Side-chain swaps in an antibody against a Herpetosiphon ACT domain-containing protein

The target is an ACT domain-containing protein from Herpetosiphon, possibly just one domain of it: MAVDSSAFIVVPVEATVPVLWRAMRSIRTSLNITRIYWHPDEHVRDGCHFRLEVPVAQLHDPATARGRIQSILVDHGAALL

The starting antibody Fv, numbered sequentially along each chain, with H: marking heavy-chain residues, L: light-chain residues and no prefix the target's: VH: QVQLQQSGPGLVKPSGTLSLTCAVSGAPITSEDLWSWVRQSPGRGLEWIGGIFLGRLKLYSPSLKSRVTMSVDQPKNQFSLHLTSVTAADTAVYYCARFNEYSYYWGQGTLVTVSS VL: DIQLTQSPSSLSVSVGDRVTITCRASQAISDDLAWYQQKPGKAPKLLLYAVDSLGSGVPSRFSGSGSGTDFTLTISSLQPEDFATYYCQHQDNRLFFGGGTKVEIK

Predicted complex (target, then binder):
């Protein structure tokens, strides 16, 4: 389910928590943002499915941000859902 | 600087409930770290009991899941362990700990003895 | 569940010796593998994380290597303060610990 809100870019992912930690750190550094929120999907696996929420208000270039976020996630070993 | 301060009784009766609390200073327990309980005994070594992410996502060791609950007191920045139906096999040093990508902080440990 | 098997379980060594400790996982794991040092009466202290990255304040005589199922901690020249028990640890959403390796003075 994609979020149409201008408040967040939402990216559903499959990853272990250590992979997600490294990816989120890289996203924060690359996009120069301070916060990413993440929420587990309680109905799929033992905490392996998450929804990342990246605040749009902090983004320097929102138009390209989704692609950059997705690329960083894949580079760290996350699977896009 | 992150500090983890443990409290709770060191003696518990068989079939009773072991309860420990970890007070955290220097970081919020709602952070994205894994706020954990680990125990250590001569017979089993180090054993992860469970942990809490984001102050709310609770994961438990499968072998202990039926007897373990954890709770968070966000205003006090504390998290707690409850282990029910204890036996002598649960005698151990219990640690609270903070795990993340590159740093690992441990409390000082609490010896909990299960004895009548 | 993933099981981590350390070897040897103990060894007797002298100051200056090169020490090698292995950690074998029951199945292939990610590079989220750490090593800890523990002295009696103390909590474990982080030595290495992510296989080969040194923890804060850890001397360079400690090093790590490995991938998949086989990981190694090496102490290039043992110092008197290095007599301790060493544990490997893997993390996914849960934590798994090795059984420990006790390094004793010969």
């Amino acid at each position: 389910m994609a979020v149409d809100s201008s408040a967040f870019i939402v990216v559903p992912v499959e990853a272990t928590v250590p992979v997600l930690w490294r990816a989120m750190r890289s996203i924060r550094t690359s996009l120069n943002i301070t916060r990413i929120y993440w929420h587990p999907d309680e109905h799929v696996r033992d905490g392996c499915h998450f929804r990342l929420e990246v605040p749009v208000a902090q983004l320097h270039d929102p138009a390209t941000a989704r692609g950059r976020i997705q690329s960083i996630l894949v580079d760290h070993g996350a699977a896009l859902l | 600087q992150v500090q983890l301060q443990q409290s709770g009784p060191g003696l518990v009766k068989p079939s009773g409930t072991l309860s420990l609390t970890c007070a955290v200073s220097g970081a919020p327990i709602t952070s994205e770290d894994l706020w954990s309980w680990v125990r250590q005994s001569p017979g089993r070594g180090l054993e992860w009991i469970g942990g809490i992410f984001l102050g709310r996502l609770k994961l438990y060791s499968p072998s202990l899941k039926s007897r373990v609950t954890m709770s968070v007191d966000q205003p006090k920045n504390q998290f707690s362990l409850h282990l029910t139906s204890v036996t002598a096999a649960d005698t151990a040093v219990y640690y609270c700990a903070r795990f993340n990508e590159y740093s690992y902080y441990w409390g000082q440990g609490t010896l909990v003895t299960v004895s009548s | 569940d993933i099981q981590l098997t350390q070897s040897p379980s103990s060894l007797s060594v002298s100051v200056g010796d090169r020490v090698t400790i292995t950690c074998r996982a029951s199945q292939a794991i990610s590079d989220d593998l750490a090593w800890y040092q523990q002295k009696p009466g103390k909590a474990p202290k982080l030595l290495l994380y992510a296989v080969d990255s040194l923890g804060s304040g850890v001397p360079s005589r400690f090093s790590g290597s490995g991938s998949g199922t086989d990981f190694t901690l090496t102490i290039s020249s043992l110092q008197p303060e290095d007599f301790a028990t060493y544990y490997c640890q893997h993390q996914d959403n849960r934590l798994f610990f090795g059984g420990g390796t006790k390094v004793e003075i010969k």

Nothing here was measured: every structure and every effect on binding is a computed prediction.

Could you tell me whether H:D33→Y with H:N100→I improves the affinity of the starting design, our first reference? No, predicted affinity drops. The original residues, in CDR-H1 and CDR-H3, only graze W21, and the variant has no reliable binding pose. Larger, more hydrophobic side chains may fit poorly here, but this trial cannot say which swap is responsible.

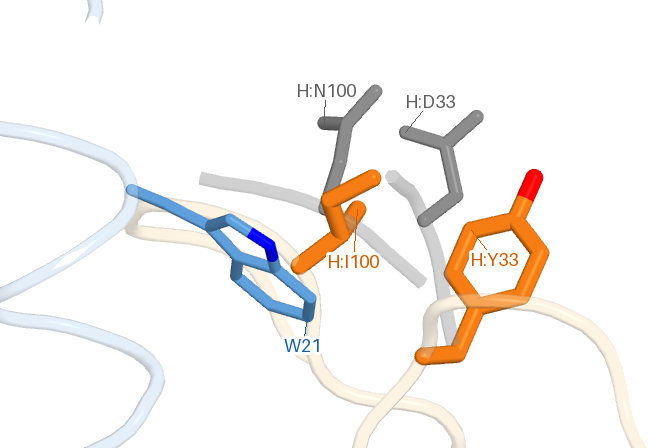
H:D33→Y and H:N100→I beside W21, with old side chains in gray, new ones in orange and target residues in blue. Each close-up shows one of several predicted models, with close polar atoms joined by dashes; the text follows the consensus of the predictions, so the two can differ.

Up, down or flat: binding after H:N100→Y and H:Y102→D? Down, in the prediction. In the reference, H:N100 brushes W21 and the H:Y102 ring lies against R25. An aspartate could in principle pair with that arginine, but the variant cannot be placed with confidence. Losing one ring, adding the other, or both could be the cause.

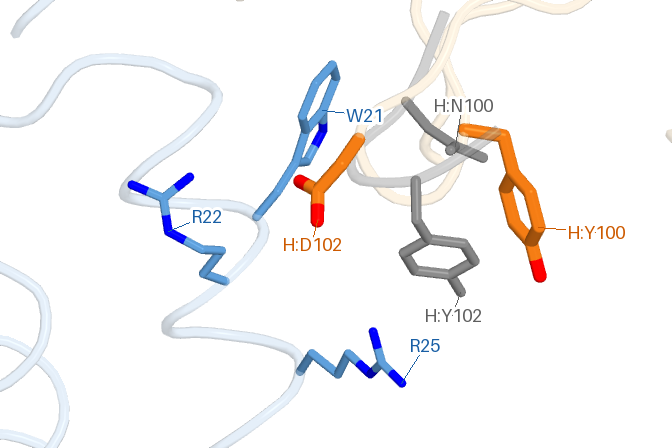
H:N100→Y and H:Y102→D near W21, R22 and R25, with the variant laid onto the reference's pose.

Does H:L34→E give better affinity than the reference has? No, poorer predicted affinity. This CDR-H1 leucine has only slight contact with W21, yet with glutamate the pose becomes uncertain. A charge may be costly beside the tryptophan ring, or the leucine may support its own loop.

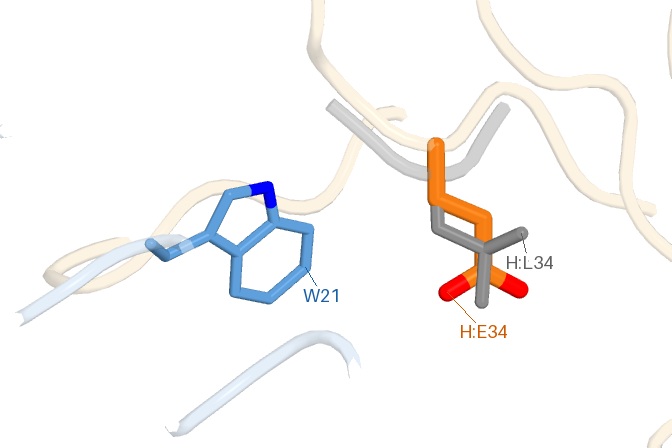
H:L34→E beside W21, with the variant laid onto the reference's pose.

Would you say that H:F53→L improves affinity? Yes, predicted affinity improves greatly, and this variant becomes the reference. In CDR-H2, the phenylalanine packs against V17, W21 and W38. Leucine keeps V17 and W38, gives up W21 and reaches F50. A smaller, more flexible side chain probably settles more easily into this hydrophobic patch between the target's helix and strands.

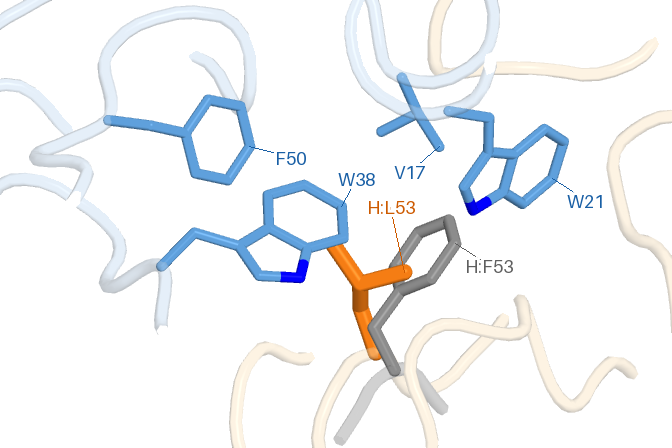
H:F53→L among V17, W21, W38 and F50.

Is binding up, down or flat after H:E32→N and H:D33→H? Sharply down, by prediction. In the reference, H:E32 forms a salt bridge with R28, hydrogen-bonds to and rests on W38, and bonds to W21 through its own backbone, while H:D33 hardly meets W21. No dependable pose emerges for the variant. Asparagine, shorter and neutral, cannot make that salt bridge, although the histidine may share the blame.

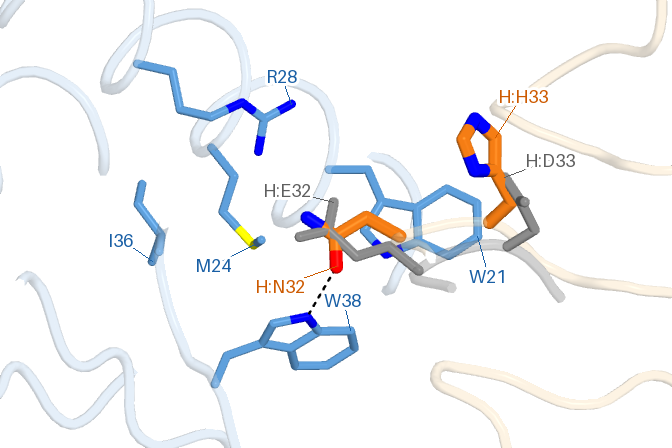
H:E32→N and H:D33→H with W21, M24, R28, I36 and W38.

Does H:E101→W give better affinity than the reference? No, far poorer predicted affinity. This CDR-H3 glutamate lies along W21, R22 and R25 and pairs its charge with R25. Tryptophan leaves the pose unresolved. This arginine-rich face of the helix seems to suit a slender acid better than a broad, neutral ring.

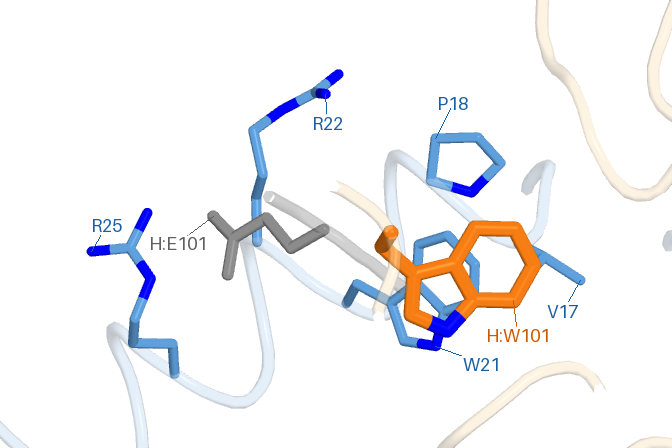
H:E101→W near V17, P18, W21, R22 and R25, with the variant laid onto the reference's pose.

Could you tell me whether H:R56→L with L:D32→T improves affinity? No, predicted affinity is steady, and the reference stays. H:L56 keeps the arginine's contact with P40 but lacks its hydrogen bond to H39. In CDR-L1, L:T32 still touches P18, and the salt bridge to R22 passes from L:D32 to neighboring L:D31. That handover may cushion the loss, or the two swaps may offset each other.

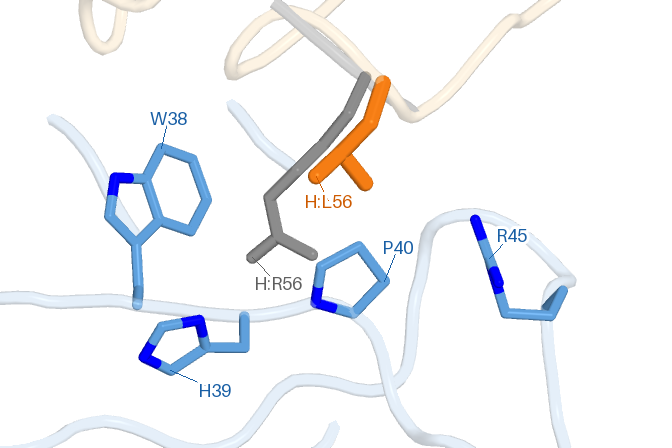
H:R56→L near W38, H39, P40 and R45.

Up, down or flat after H:N100→V? Far down, in the prediction. The asparagine only skims W21, so its target contacts do little to explain why the valine variant has no trustworthy pose. Perhaps its polar amide helps shape CDR-H3 in a way that a branched, nonpolar side chain cannot.

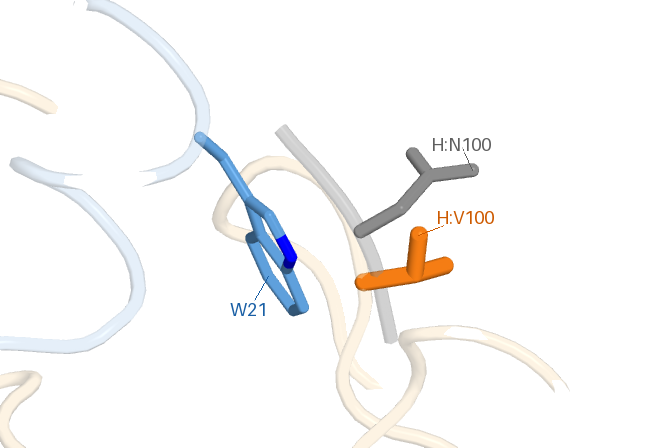
H:N100→V beside W21.

Does H:L57→M bring better affinity than the reference has? No, about equal predicted affinity, so leucine stays. Both side chains at this CDR-H2 position lie against P40 and F50, and methionine also reaches G47. Either flexible hydrophobic residue appears adequate, and the added contact brings no clear gain.

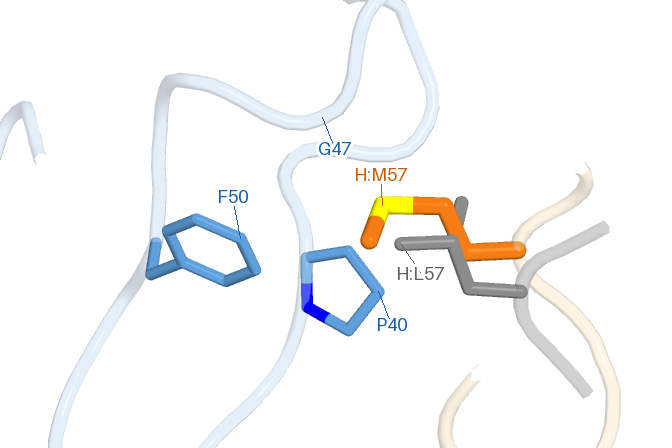
H:L57→M with P40, G47 and F50.

May I ask whether L:D32→Y improves affinity? Yes, predicted affinity improves, and this is the new reference. The aspartate touches P18 and forms a salt bridge with R22. Tyrosine spreads across P18, V19 and R22 and hydrogen-bonds to the P18 backbone, while L:D31 takes over the salt bridge. The same handover accompanies threonine without a net gain, which suggests that the benefit comes from the ring covering more of the helix.

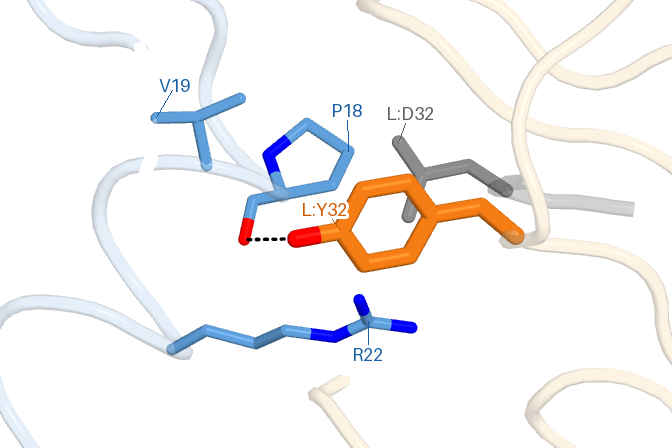
L:D32→Y against P18, V19 and R22.

Up, down or flat: binding after H:R56→D and L:L33→F? Up, by prediction, and both swaps join the reference. The arginine's contacts with H39 and P40 give way to a salt bridge between H:D56 and R45, and H:L57 now leans on R45 too. Turning a like charge into an opposite one is a plausible source of the gain. Neither residue at L:33 makes steady contact with the target, but an indirect effect from the phenylalanine cannot be excluded.

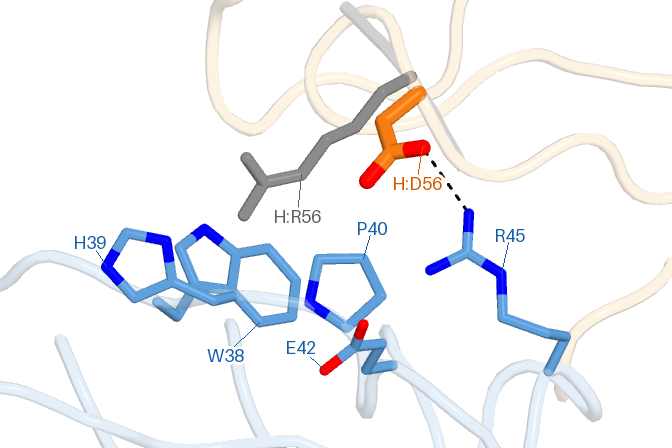
H:R56→D with W38, H39, P40, E42 and R45.

Does H:L57→W give better affinity than the reference? No, poorer predicted affinity. Tryptophan retains P40 and F50 and trades R45 for G47. Around it, H:D56 loses its salt bridge, H:L53 leaves F50 and H:L54 leaves P40. Methionine reaches G47 without penalty in the earlier trial, so the likely trouble is a bulky ring displacing its CDR-H2 neighbors.

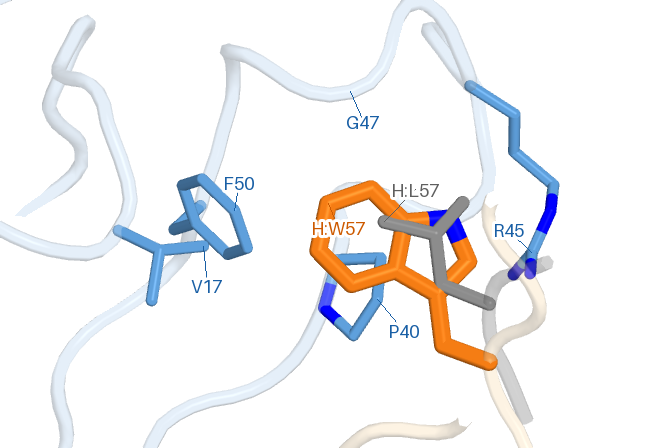
H:L57→W near V17, P40, R45, G47 and F50.

Could you tell me whether H:N100→V improves affinity in the present reference? No, predicted affinity drops steeply. Here the asparagine sits against W21, whereas valine scarcely reaches it. H:E32 also loses its salt bridge with R28, and H:E101 no longer packs along R22 and R25. These wider losses suggest that H:N100 helps position the heavy-chain loops on the helix.

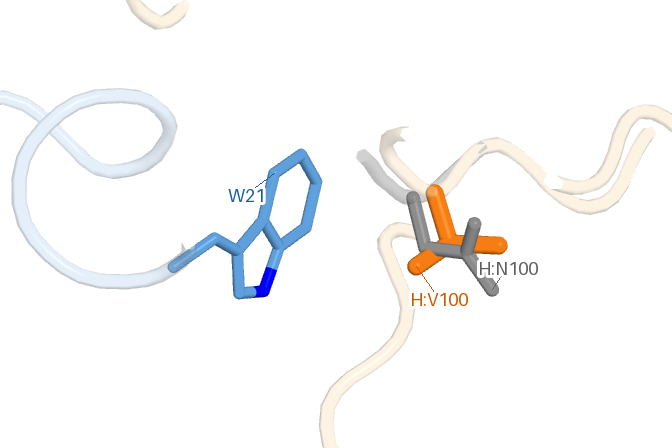
H:N100→V next to W21.

Is binding up, down or flat after restoring two starting residues with H:L53→F and L:Y32→D? Down, in the prediction. Phenylalanine now meets the same V17, W38 and F50 as leucine, so reaching F50 cannot alone explain leucine's earlier advantage. L:D32 keeps P18 and regains its salt bridge with R22, but the ring's packing on V19 and R22 disappears, as do the bonds from L:D31 to R22. The result agrees with the earlier single swaps, without showing how the cost divides.

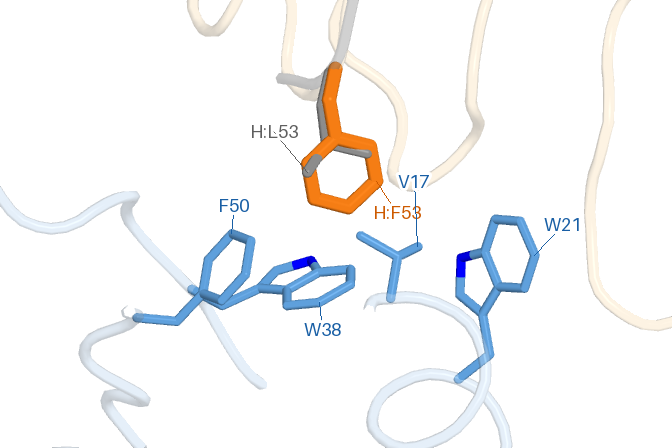
H:L53→F among V17, W21, W38 and F50.

Does L:Y32→F with L:A50→D give better affinity than the reference has? No, about equal predicted affinity, and neither swap is kept. Phenylalanine covers P18, V19 and R22 as tyrosine does, hinting that the ring matters more than the hydroxyl. In CDR-L2, L:D50 turns a glancing contact with R22 into a salt bridge, while L:Q91 loses touch with W21. R22 already has acidic partners, so another may add little, though opposing effects could be hidden here.

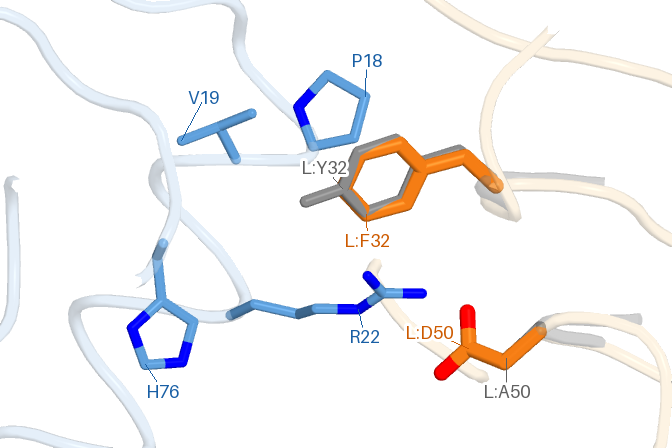
L:Y32→F and L:A50→D near P18, V19, R22 and H76.

Would you say that H:L53→W improves affinity? No, predicted affinity drops a long way. Tryptophan keeps V17 but contacts W21 in place of W38 and F50. L:N93 gains a hydrogen bond to the D46 backbone, but H:E32 loses its salt bridge with R28, H:L34 comes off W21 and H:E101 stops packing on R25. The ring seems too large for this patch and probably shifts the surrounding interface.

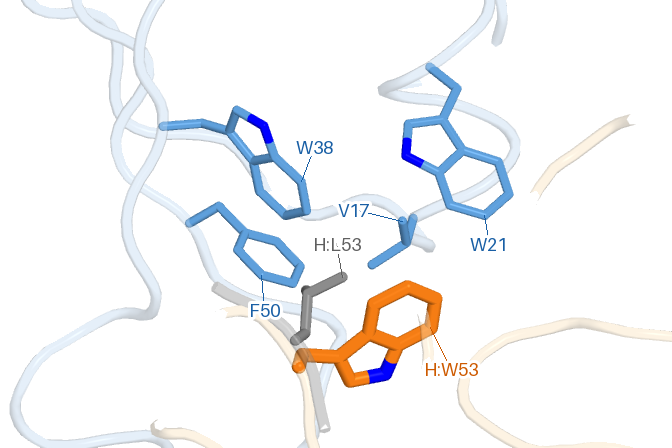
H:L53→W with V17, W21, W38 and F50.

The best design overall carries H:F53→L, H:R56→D, L:D32→Y and L:L33→F. It is predicted to bind far better than the start, with a confidently modelled interface: VH: QVQLQQSGPGLVKPSGTLSLTCAVSGAPITSEDLWSWVRQSPGRGLEWIGGILLGDLKLYSPSLKSRVTMSVDQPKNQFSLHLTSVTAADTAVYYCARFNEYSYYWGQGTLVTVSS VL: DIQLTQSPSSLSVSVGDRVTITCRASQAISDYFAWYQQKPGKAPKLLLYAVDSLGSGVPSRFSGSGSGTDFTLTISSLQPEDFATYYCQHQDNRLFFGGGTKVEIK

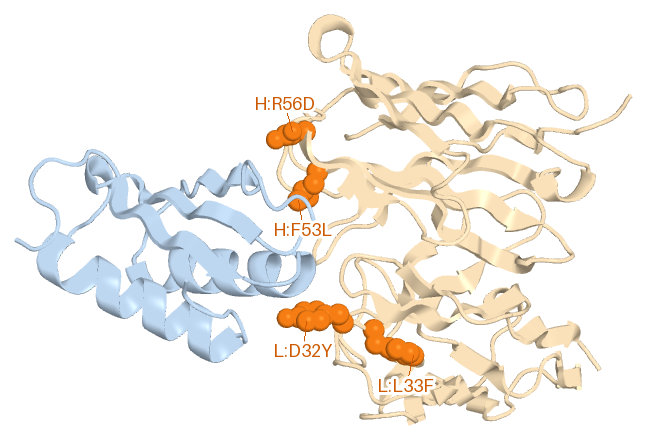
The whole final complex, with the target in pale blue, the binder in pale orange and side chains that differ from the start as orange spheres.

Against this target, the predictions favor medium-sized hydrophobic side chains on the patch formed by V17, W38, P40 and F50. Leucine does best at H:53, and leucine or methionine serves at H:57. They also favor an aromatic ring at L:32, lying over P18, V19 and R22.

The target's arginines appear to want acidic partners: H:E32 for R28, H:E101 for R22 and R25, L:D31 for R22, and H:D56 for R45, the last tested only together with L:F33. Around W21, the predictions favor keeping H:L34 and H:N100, even though their contacts look minor at first. H:L54 on W38 and P40, L:Q91 on P18 and W21, and L:N93 bonding to the backbones of V17 and G47 complete the modelled interface, but no trial varies them.

The predictions argue against tryptophan at H:53, H:57 or H:101, glutamate at H:34 and valine at H:100. Added bulk or an extra salt bridge offers no assured gain, so judge each swap by what its neighbors keep as well as by what it touches.